Scientist: The target is a DUF1488 family protein from Paraburkholderia domus: MDVVDFAAGVSSDGSAIAFRLSGRIGDAECAITREALEVHFWLPVGADASRMLRTFADGRNRIVAVAERKMRARPGQPVRLNSHDFGAKR

The starting binder is a nanobody, numbered sequentially along its chain: QVQLVESGGGLVQSGDSLRLSCTASGRTSDIVFMGWYRQAPGKRRELVADITTDGNTFYADSVKGRFTISRDNTKDTVYLQMNSLKPEDTAVYYCNAWDVDELRSYWGKGTQVTVSS

Where does it sit?

Colleague: Across the target's Asp5 to Asp13 loop and the strands carrying Ala18 to Arg20 and Glu29, reaching Pro78 and Arg80. Every structure and outcome here is computed, with nothing measured in a lab.

Scientist: Is binding better after D30G, I31L and F33I in the binder's CDR1?

Colleague: Far better, the prediction says. Gly30 gives up a hydrogen bond to target Ser12, and position 31 has no steady contact either way. Ile33 keeps the packing on target Ala18 and Phe19, while binder Thr52 takes over Ala7 and Ala8. The smaller side chain may let the loops settle closer, though no mutation is isolated. This becomes the working design, against which new mutants are compared.

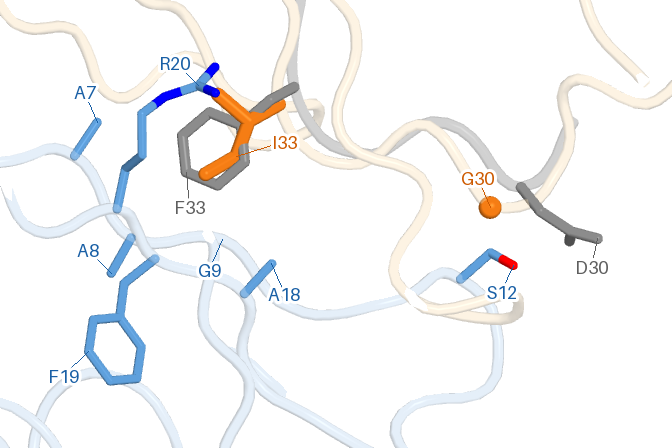
F33I and D30G near target Ser12, Ala18 and Phe19, with old side chains gray, new ones orange and target residues blue. Dashes in these pictures mark polar contacts in a single prediction; the discussion ignores those that don't recur across predictions.

Scientist: How do W98V and S105N in CDR3 affect recognition?

Colleague: Predicted recognition suffers badly, and no reliable pose emerges. Trp98 lay against target Glu29, Cys30 and Pro78 and hydrogen-bonded to the Cys30 backbone, while Ser105 bonded to Glu29. Valine probably cannot cover the ring's footprint.

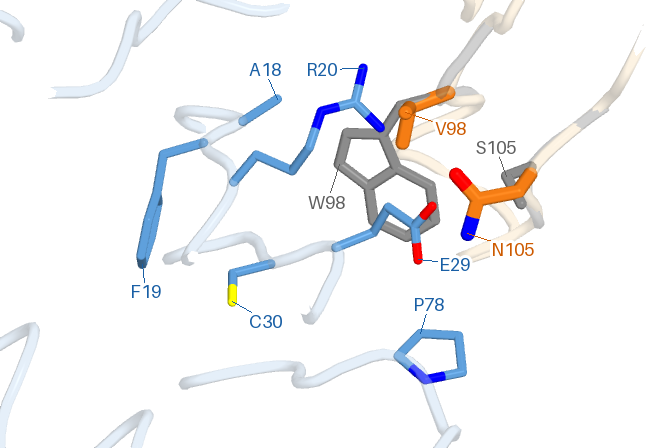
W98V and S105N laid onto the earlier pose, near target Glu29, Cys30 and Pro78.

Scientist: Quick check on L31I, I33F and T57A: gain, loss or wash?

Colleague: A large predicted loss, with no dependable placement. Leu31 had no steady contact and Thr57 only grazed target Ala7, so I suspect the bulkier Phe33, replacing isoleucine against target Ala18 and Phe19.

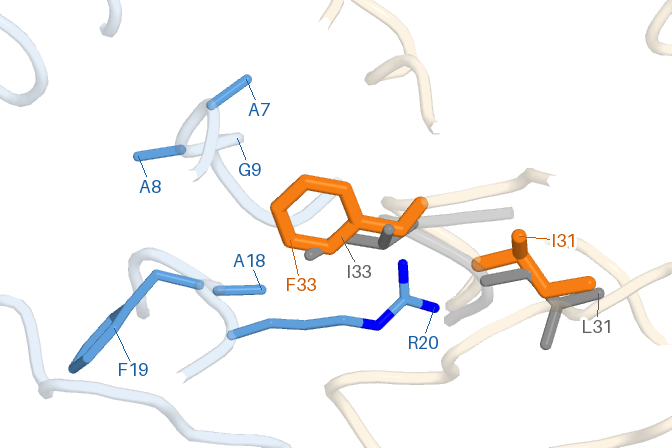
I33F and L31I with target Ala7, Ala18 and Phe19.

Scientist: Is binding better with V32I, I33V and T52V?

Colleague: No, it's predicted to be far worse, and the pose is uncertain. Val32 and Thr52 packed along the target loop between Ala7 and Ser11, and Ile33 on the adjoining strand. That close fit may not tolerate adding a carbon, removing another and losing a hydroxyl together.

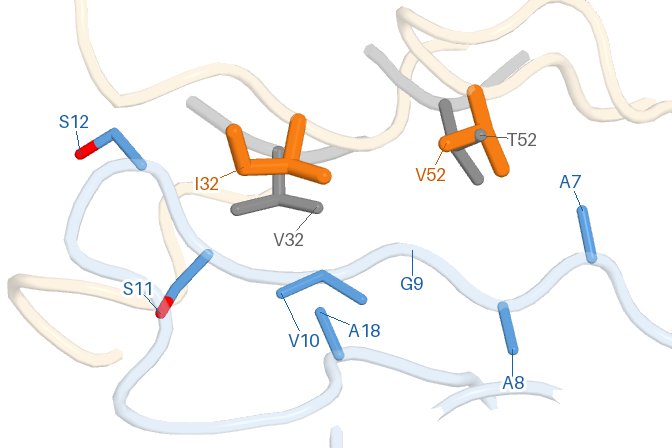
V32I and T52V beside the target loop from Ala7 to Ser12.

Scientist: Help me understand what D50Q, T57H and S105L do to recognition.

Colleague: It falls sharply in the prediction, leaving no convincing pose. Neutral glutamine cannot keep Asp50's salt bridge to target Arg20, and leucine cannot keep Ser105's hydrogen bond to target Glu29. Histidine also adds bulk near target Ala7. Any of these could contribute.

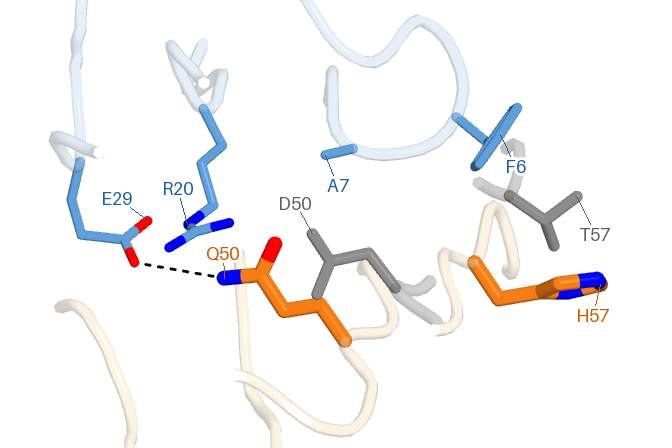
D50Q and T57H with target Phe6, Ala7 and Arg20.

Scientist: D54V with L103E: gain, loss or wash?

Colleague: A large computed loss. Glu103 forms a salt bridge to target Arg80, where leucine had packed, and binder Asp101 gains a hydrogen bond to target Ser12. But Val54 loses aspartate's bond to the target's Val10 backbone and merely brushes its Leu53. The new polar contacts apparently don't compensate.

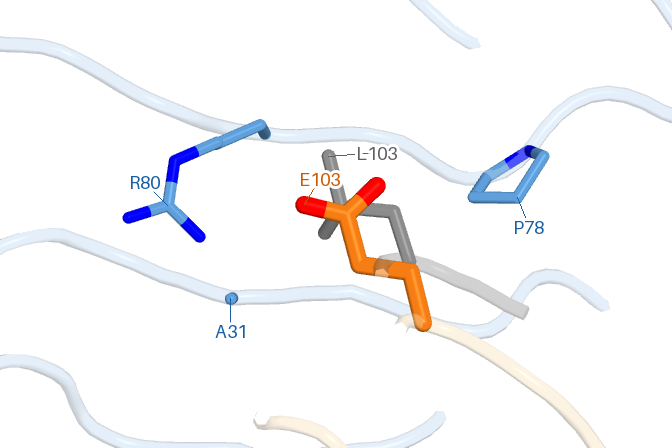
L103E with target Ala31, Pro78 and Arg80.

Scientist: Do D50N, F58I and L103Q improve binding?

Colleague: No, predicted binding is much worse. Asn50 hardly reaches target Arg20, Ile58 keeps target Asp5 but loses Phe6, and Gln103 still rests on target Arg80. Asparagine is about aspartate's size, so the missing charge is a plausible cause.

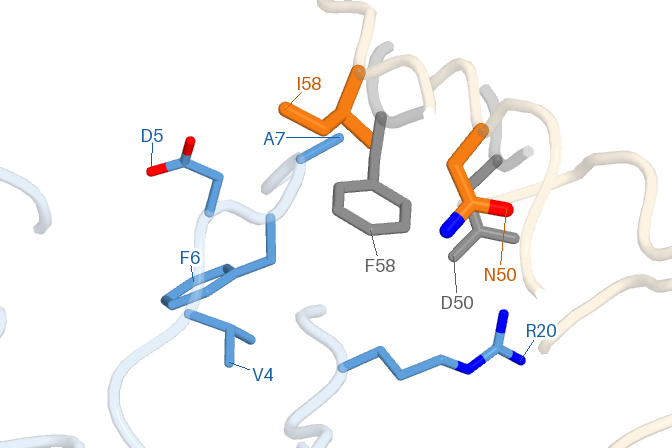
F58I and D50N with target Asp5, Phe6 and Arg20.

Scientist: What happens to recognition with F58V and D101E?

Colleague: It improves in the prediction. Val58 in CDR2 packs on target Asp5 and Phe6 as phenylalanine did, and Glu101 in CDR3 still sits near the like-charged target Asp13. The contacts don't explain the gain. Both mutations carry forward into the working design.

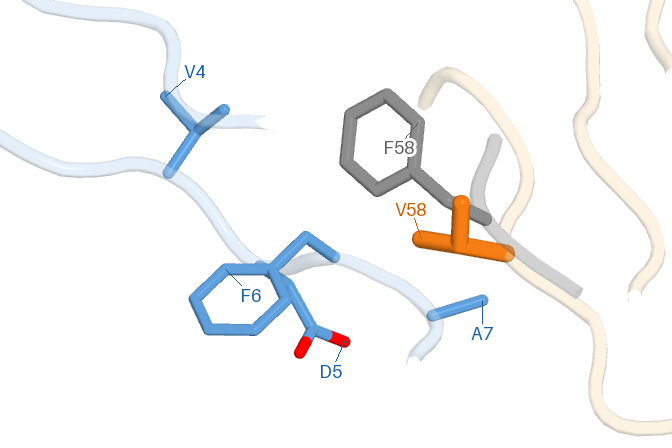
F58V beside target Val4 to Ala7.

Scientist: Gain, loss or wash for I33P and G35Q?

Colleague: A heavy predicted loss, without a settled pose. In the working design, Ile33 touches target Ala18, Phe19 and Arg20, and Gly35 lies at the edge of Arg20. Proline may distort the binder's backbone, and glutamine may crowd that arginine.

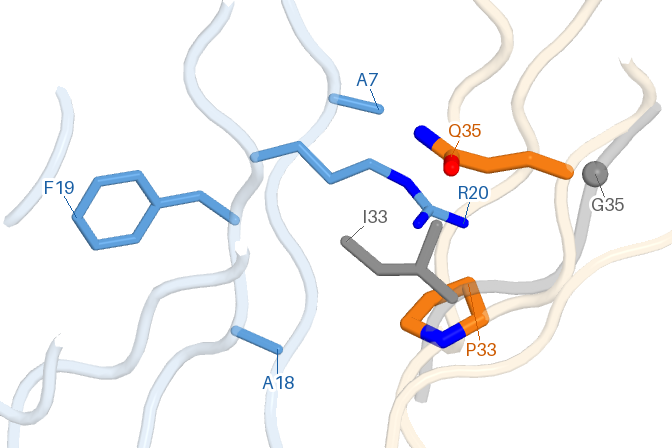
I33P and G35Q laid onto the earlier pose, near target Ala18, Phe19 and Arg20.

Scientist: Is binding better after N96G and S105Q?

Colleague: It's predicted to be far worse, with no trustworthy pose. Glycine removes the side chain of Asn96, which hydrogen-bonded to target Arg20. Glutamine may also be too long where Ser105 nestled against target Glu29.

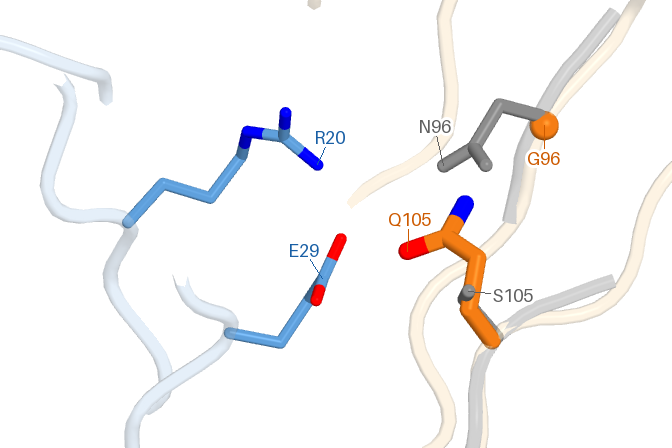
S105Q and N96G with target Arg20 and Glu29.

Scientist: How does recognition respond to S29I and D54H?

Colleague: It's expected to suffer greatly. His54 keeps the hydrogen bond to the target's Val10 backbone and adds packing on its Gly9. Ile29, though, loses the backbone bond Ser29 made to target Ser12. That may matter, as may losing Asp54's charge.

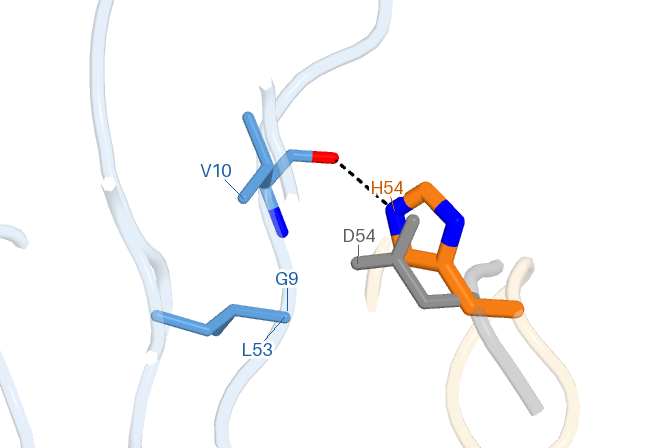
D54H with target Gly9, Val10 and Leu53.

Scientist: Quick check on I33F and V58F?

Colleague: A large predicted loss, and the binder finds no clear placement. Rings replace the branched side chains on target Ala18 to Arg20 and on Asp5 and Phe6. An earlier working design accommodated Phe58 alongside Ile33, so Phe33 is again the likelier cause.

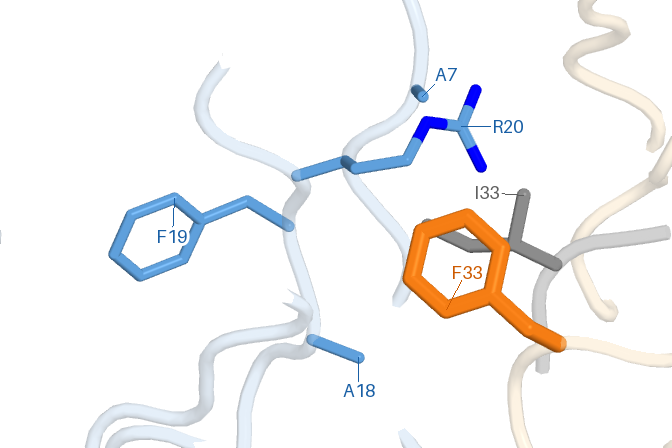
I33F with target Ala7, Ala18, Phe19 and Arg20.

Scientist: Is binding better with T52I and L103W?

Colleague: No, much worse as modelled. Trp103 spreads beyond target Arg80 onto Ala31, Pro78 and Val79. But Ile52 loses target Gly9, and binder Asp54 and Asn56 lose their hydrogen bonds to the target loop's backbone. The added bulk may shift CDR2 out of register.

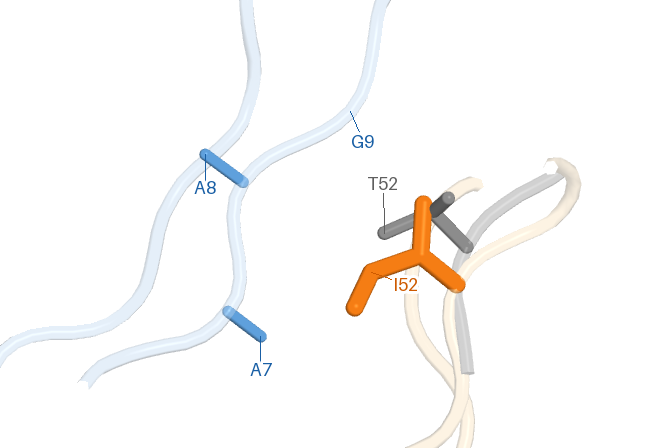
T52I with target Ala7, Ala8 and Gly9.

Scientist: What is the effect of I33S and T53V on recognition?

Colleague: Predicted recognition drops steeply, and the pose becomes unreliable. Serine offers little nonpolar surface to target Ala18 and Phe19. Valine mimics Thr53's shape but lacks a hydroxyl for bonding to the target's Val10 backbone. Either could be responsible.

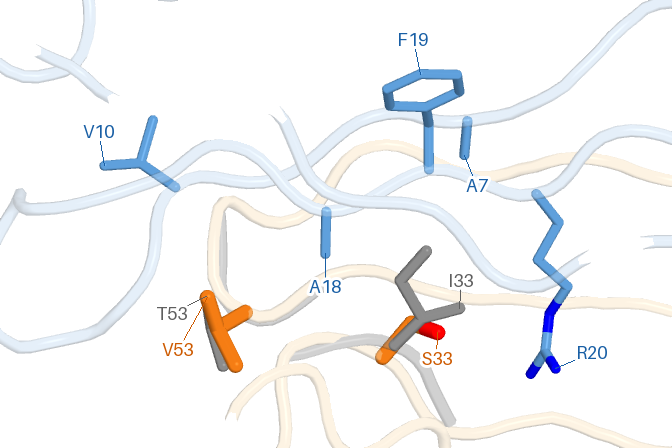
I33S and T53V laid onto the earlier pose, near target Val10, Ala18 and Phe19.

Scientist: V32I and L103H: gain, loss or wash?

Colleague: A large computed loss, although His103 adds a hydrogen bond to target Arg80. Ile32 keeps target Gly9, Ser11 and Ala18 but loses Val10, and binder Asp54's bond to Val10 goes too. The extra carbon may nudge that loop away.

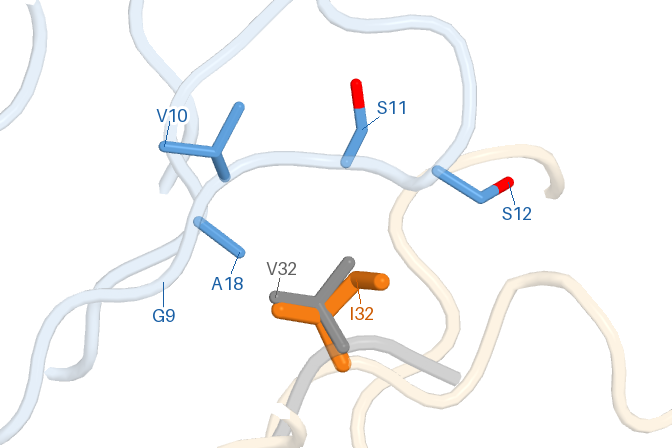
V32I with target Gly9 to Ser12 and Ala18.

Scientist: Is binding better after V58N and W98F?

Colleague: It's predicted to be about the same. Asn58 still packs on target Phe6 and now bonds to the Asp5 backbone. Phe98 loses target Pro78 and the Cys30 backbone bond, but keeps packing on Glu29 and Cys30 and adds Ala18 and Arg20. Another aromatic ring seems acceptable, though the two mutations could offset each other. The working design stays.

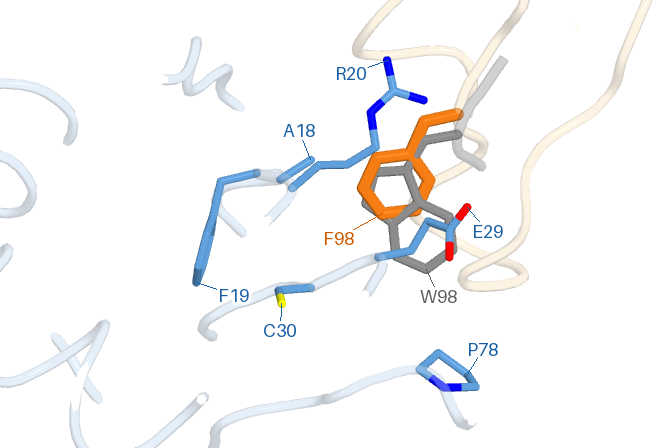
W98F with target Ala18, Arg20, Glu29, Cys30 and Pro78.

Scientist: Which design is best overall?

Colleague: The one carrying D30G, I31L, F33I, F58V and D101E, predicted to bind far better than the start: QVQLVESGGGLVQSGDSLRLSCTASGRTSGLVIMGWYRQAPGKRRELVADITTDGNTVYADSVKGRFTISRDNTKDTVYLQMNSLKPEDTAVYYCNAWDVEELRSYWGKGTQVTVSS

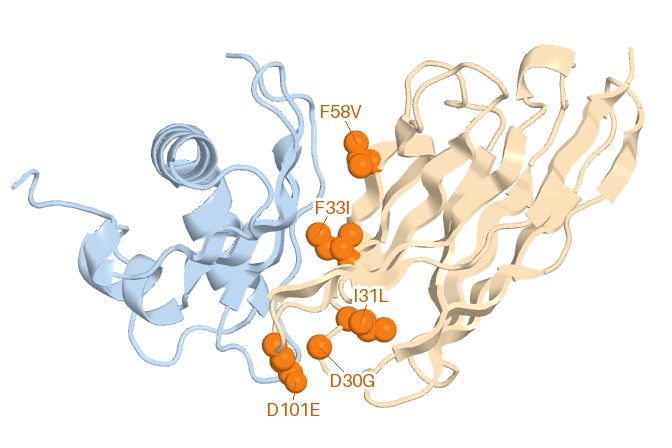
The final complex, target pale blue and binder pale orange, with side chains that differ from the start as orange spheres.

Scientist: So what does this target want from a binder?

Colleague: The mutations came in groups, so individual preferences are inferences. The predictions favor a close fit along the target's Ala7 to Ser12 loop, with compact binder Val32 and Thr52 for packing, and Ser29, Thr53, Asp54 and Asn56 for hydrogen bonds. Target Ala18 and Phe19 suit a medium, branched nonpolar residue, Ile33, while target Arg20 suits acidic Asp50 and polar Asn96.

Toward target Glu29 and Cys30, they favor an aromatic ring at binder position 98 and a small serine at 105, with Leu103 against target Arg80. Binder position 58 seems more forgiving, and valine serves well. Avoid neutralizing Asp50, shrinking 98 to valine, or enlarging 32, 33 and 52. Extra contacts at 103 never rescued a mutant that lost hydrogen bonds to the target loop.